The target is a DUF427 domain-containing protein from the fungal group leotiomyceta, possibly just one domain of it. Its site combines a short N-terminal helix, a histidine-rich loop, and strands and loops bearing aromatic and charged side chains.

Target sequence: MQKITGMFHHHHDKDKSGSSHHATASINGTNIADANSYEFVEGTIYFPLSSLKDAESLLVPSNKQYTCPWKGESQYYDLQVGGQTYKDAAWAYPTPLAKAAHIKDHIAFDRSIVKTEKH

The starting design, a helical minibinder of 92 residues: GEREMEREFRRIVRLFKRGRLTEEQLKREFERLFMRIFDNYSEREIERIFSRLAELAGSGPEIPHIFYYLVGDDDEELLALVREYRRLKRQQ

Backbone model:
């Protein structure tokens, strides 16, 4: 029992290479990110912050707290699009731990709210 | 069936998002569900089920972190886990 349960504790590979694939993000048909490169970590597309459409109006810092054991402290954001606010719909790691350095200056979106696609 | 496994995963995720589970409880509930899946399905079926579960795990950083921490980042790691689980289970 204990030996079997303990086997679920995997270490993630921190140095997975980035992708040069095209990726997009949208909410209700509005494009909010369009990137020529991205990082793919834990099944999640991490978009360069530079790929965001109108980041200053899009992102509102949120006070939701989460610290990942290997990525570090997250910063959550609400998304503001088309007069709508989508609570805690995005997160980033502005000061990532060493194993997550490749996602510095990147942002991920909640896929129950935001449609993300790799092209 | 496979749909039942997806429904159970959704229920666990919903409970966590509503604040009814701690992160440790979420991890434990996922472990129980994943062992049920490993016990009852072929490797090909497991790949299909976990592909669906990965789509459902995309809400916030906590759920994908715990999900991928438990099962690995790709089908190769998932199947290695399944094979090790089955090997250990046979020794018991």

All structures and binding outcomes here are computed predictions, with no experiments behind them.

At the start, binder helices 2 and 5 gather around target I4, M7 and F8. Helix 3 hydrogen-bonds to target D110 and R111, while helix 4 runs from target Y66, Y76 and W91 past E42 to the histidines.

## Mutant 1

The mutations are A to E at position 57, Y to I at position 68 and D to A at position 73. Predicted binding outlook: strongly negative. Beforehand, binder A57 grazes target R111, binder Y68 lies against target E42 and G43, and binder D73 rests on target H12. The mutant cannot be placed reliably, so no single mutation can be blamed. The starting design stays.

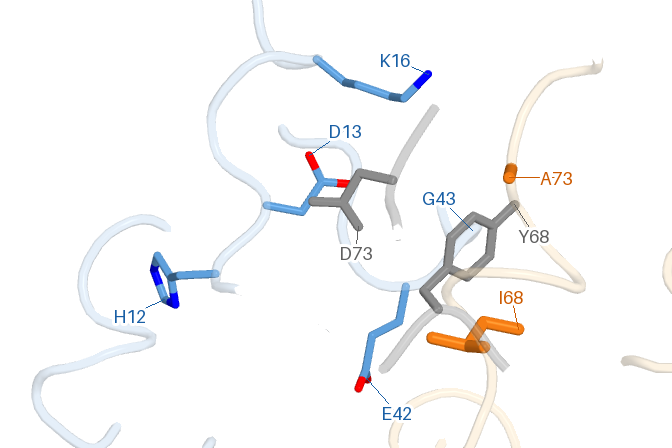
Binder Y to I at position 68 and D to A at position 73, with old side chains gray, new ones orange, and target residues including H12, E42 and G43 blue. The close-ups each come from a single predicted structure, whose polar contacts are dashed; some don't hold up in repeat predictions, and the text doesn't count them.

## Mutant 2

The mutant with M to E at position 35 should bind about as avidly as the starting design. In helix 2, the methionine sits against target F8, whereas the glutamate only brushes target I4. Other binder residues around target F8 may cover the loss. The mutation is dropped.

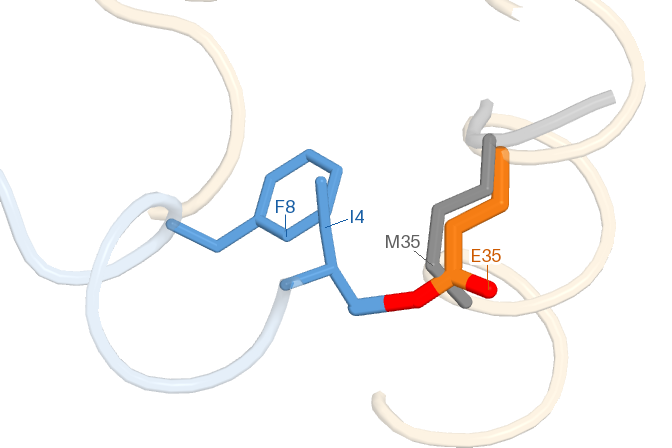
Binder M to E at position 35, with target I4 and F8.

## Mutant 3

After H to W at position 65, the binder is expected to lose affinity. This helix 4 residue still touches target C68 and P69, but its hydrogen bond to target E42 becomes simple packing. The spot may prefer a polar partner to extra bulk. Histidine stays.

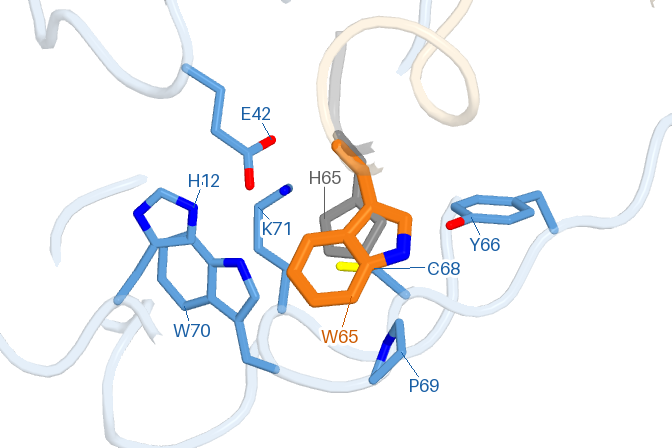
Binder H to W at position 65, with target E42, C68 and P69.

## Mutant 4

Together, G to S at position 1, S to A at position 59 and H to D at position 65 increase predicted affinity. Position 1 has no lasting target contact, and position 59 loses its hydrogen bond to target D110. Binder D65, though near the like-charged target E42, forms a salt bridge with target K71 and a hydrogen bond to target Y66. Binder K17 also pairs with target D110. The new charge pairs plausibly help, but no mutation is isolated. All three carry forward.

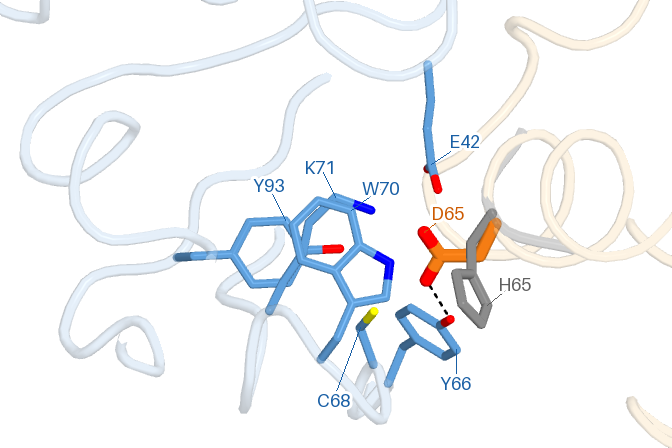
Binder H to D at position 65, the old binder overlaid on the new pose, with target E42, Y66 and K71.

## Mutant 5

With D to E at position 73, the binder's modelled hold on the target tightens. This loop residue goes from grazing target F8 to sitting near target E42. Like charges should repel, so the contacts do not explain the gain. The mutation is kept.

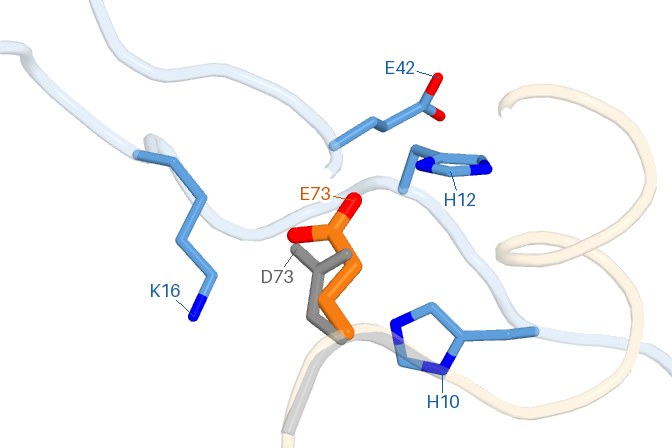
Binder D to E at position 73, the old binder overlaid on the new pose, with target H12 and E42.

## Mutant 6

Y to F at position 85 is predicted to disfavor complex formation. Without its hydroxyl, this helix 5 ring goes from skimming target I4 to packing against target I4 and M7, and binder F38 and L88 gain contacts there too. The added packing leaves the loss unexplained. Tyrosine stays.

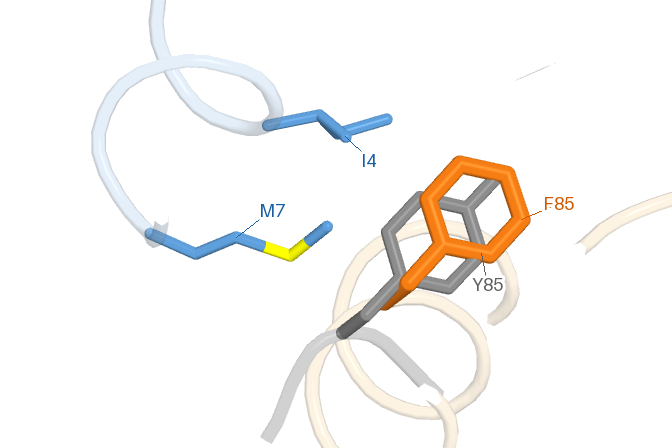
Binder Y to F at position 85, with target I4 and M7.

## Mutant 7

The mutations are E to R at position 62, D to N at position 65 and D to E at position 74. Predicted binding outlook: negative. Position 62 loses its hydrogen bond to target Y76. Neutral binder N65 hydrogen-bonds to target E42 and Y66 but gives up the salt bridge to target K71, and binder K17 loses its bridge to target D110. A new bridge from binder E74 to target K16 apparently cannot compensate. None is kept.

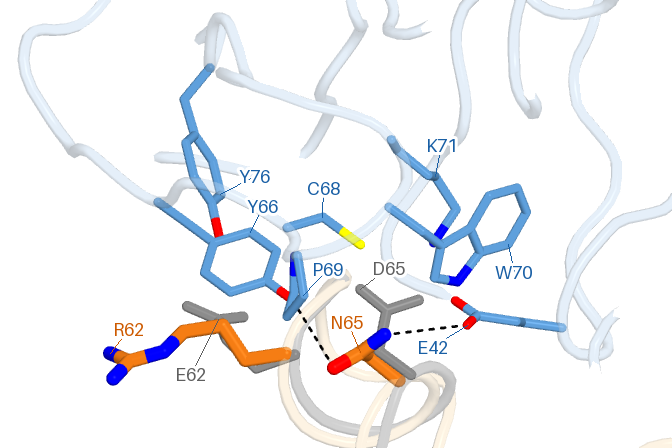
Binder D to N at position 65 and E to R at position 62, with target E42, Y66, K71 and Y76.

## Mutant 8

The mutant with Y to N at position 68 is expected to bind far less avidly than the best design so far. The helix 4 tyrosine leans on target E42, and with asparagine no dependable bound arrangement emerges. Mutant 1 also removes this ring, suggesting that its broad surface helps seat the helix. Tyrosine stays.

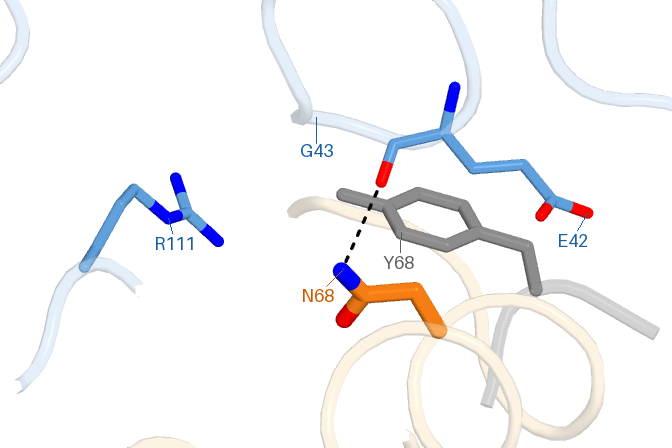
Binder Y to N at position 68, with target E42, G43 and R111.

## Mutant 9

After E to V at position 62, the binder is predicted to gain affinity. Valine keeps this helix 4 position against target Y66 while dropping the hydrogen bond to target Y76, and binder Y69 settles onto target H10. A compact nonpolar group may suit this aromatic patch better than a charge. Valine carries forward.

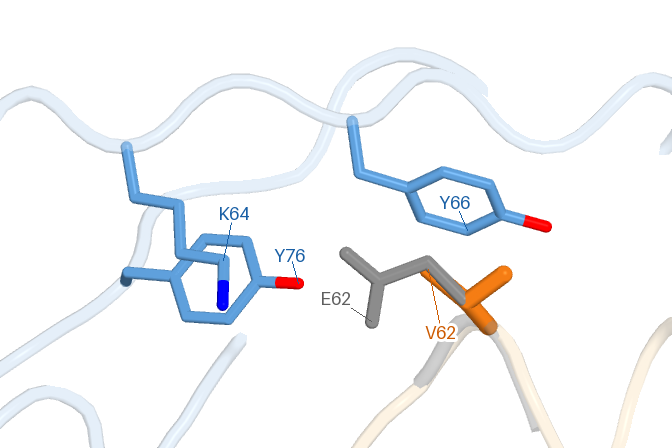
Binder E to V at position 62, with target Y66 and Y76.

## Mutant 10

Together, V to A at position 13, G to S at position 60 and L to F at position 70 sharply decrease predicted affinity. Position 13 stays off the interface, position 60 still grazes target W91, and position 70 still meets target F8. Binder E73 loses a hydrogen bond to target H12. These shifts hardly explain so large a loss; smaller alanine might loosen the fold, or serine might strain the loop. All are discarded.

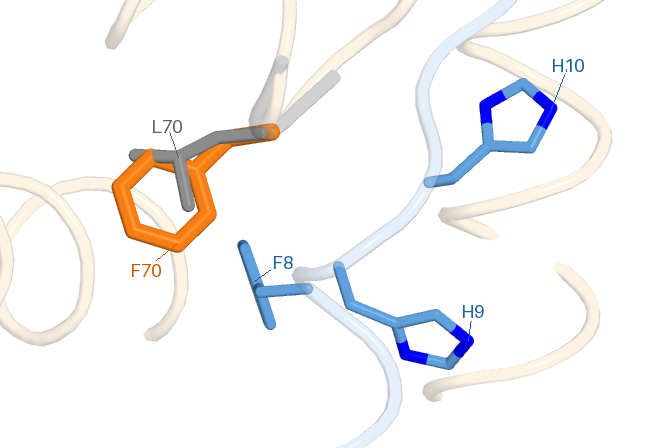
Binder L to F at position 70, with target F8, H9 and H10.

## Mutant 11

With P to I at position 64 and L to F at position 70, the modelled hold tightens. Proline scarcely reaches target E42 and T44, while isoleucine packs against both and against target W91. Binder F70 stays on target F8 and adds a backbone hydrogen bond to target H10. Fuller packing along helix 4 may be the reason, though neither mutation is tested alone. Both are kept.

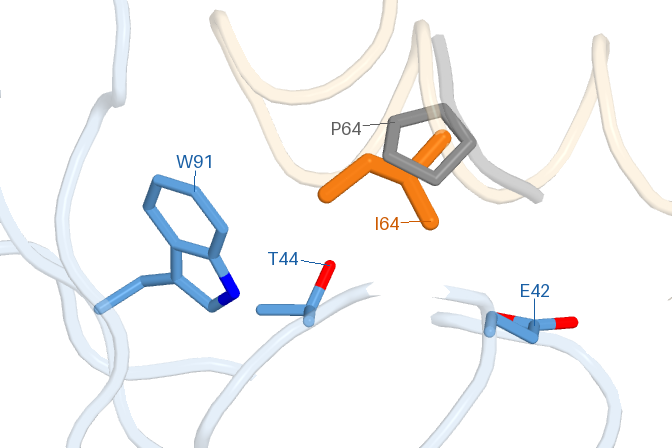
Binder P to I at position 64, with target E42, T44 and W91.

## Mutant 12

E to N at position 77 is predicted to leave complex formation about unaffected. The helix 5 glutamate only skims target H10 and K14, and asparagine makes no lasting contact, so little seems at stake. Glutamate stays.

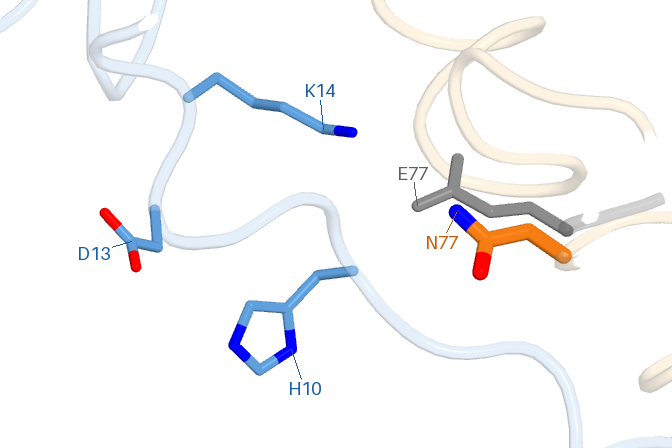
Binder E to N at position 77, with target H10 and K14.

## Mutant 13

The mutation is E to D at position 73. Predicted binding outlook: roughly neutral. The shorter acid keeps the hydrogen bond to target H12 and leaves target E42 to rest on target H12 and K14. Glutamate's advantage in mutant 5 thus seems to depend on context. The best design so far stands.

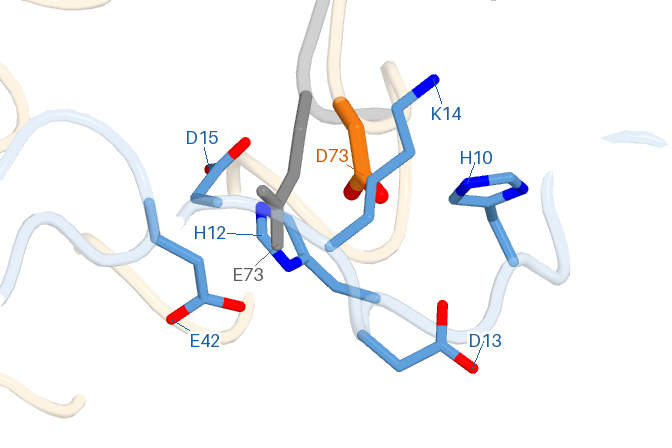
Binder E to D at position 73, with target H12, K14 and E42.

## Mutant 14

The mutant with E to H at position 73 is expected to bind much as the best design so far does. Histidine lies against target M7 and E42, removing the like-charge pairing but also the hydrogen bond to target H12. These effects may cancel. Glutamate stays.

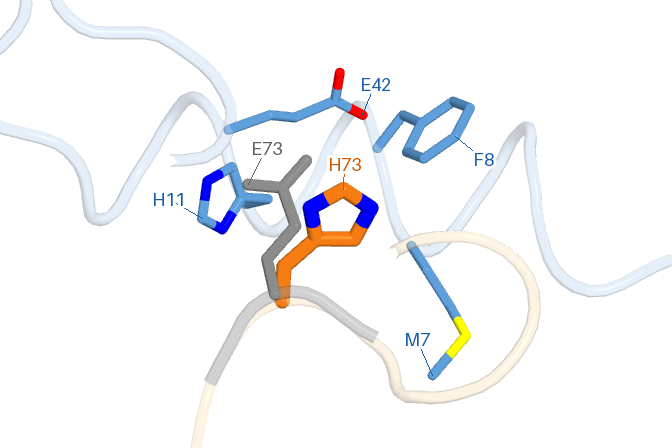
Binder E to H at position 73, the old binder overlaid on the new pose, with target M7 and E42.

## Mutant 15

After E to S at position 23 and M to L at position 35, predicted affinity stays about level. In helix 2, position 23 loses only a glancing touch on target Y66, and leucine takes over methionine's nonpolar contact with target F8. Neither is kept.

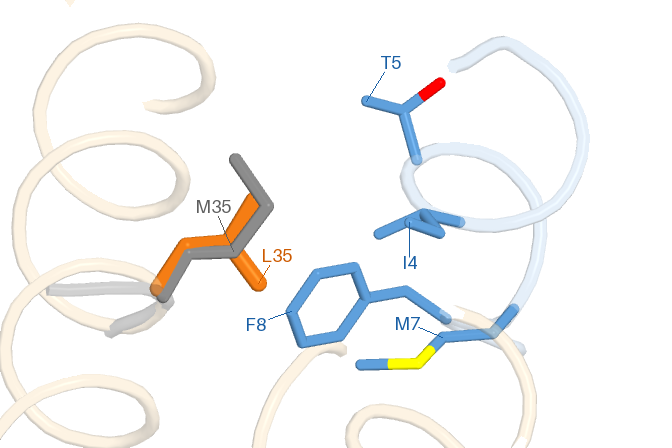
Binder M to L at position 35, with target I4, M7 and F8.

## Mutant 16

Together, F to Y at position 70 and V to T at position 71 hardly alter predicted affinity. Tyrosine still covers target F8, though without the backbone hydrogen bond to target H10, and position 71 loses a faint contact with that histidine. The retained packing may be what counts. Neither is kept.

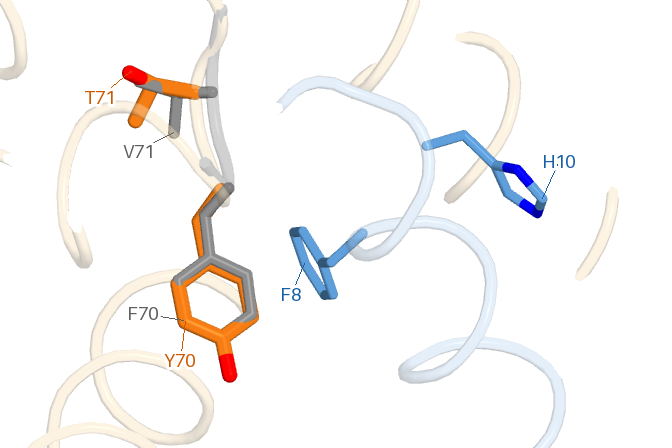
Binder F to Y at position 70 and V to T at position 71, with target F8 and H10.

## The final design

The overall best is mutant 11: SEREMEREFRRIVRLFKRGRLTEEQLKREFERLFMRIFDNYSEREIERIFSRLAELAGAGPVIIDIFYYFVGEDDEELLALVREYRRLKRQQ

It carries S1, A59, V62, I64, D65, F70 and E73. Its interface is confidently modelled, and it is predicted to bind far better than the starting design.

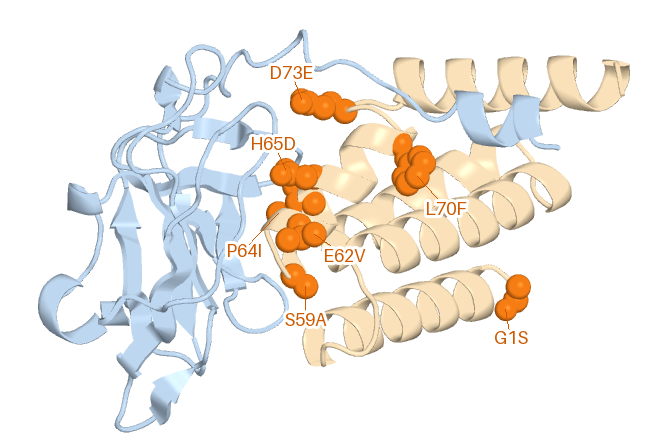
The final complex, with the target pale blue, the binder pale orange and side chains that differ from the start as orange spheres.

## What the predictions favor

The predictions center on binder helix 4. They favor tyrosine at position 68 against target E42, and compact nonpolar valine at 62 against target Y66. Isoleucine at 64, reaching target W91, and aspartate at 65, pairing with target K71, also appear favorable, though each arrives with other mutations.

Around target I4, M7 and F8, the favored design supplies a largely nonpolar surface from positions 34, 38, 70, 81, 85 and 88, with tyrosine preferred to phenylalanine at 85. Positions 35, 73 and 77 tolerate some variation.

The predictions argue most clearly against removing the ring at 68, and also against tryptophan at 65. They caution against breaking the salt bridges to target K71 and D110, or changing positions 13 and 60 together. Extra packing alone does not guarantee a predicted gain.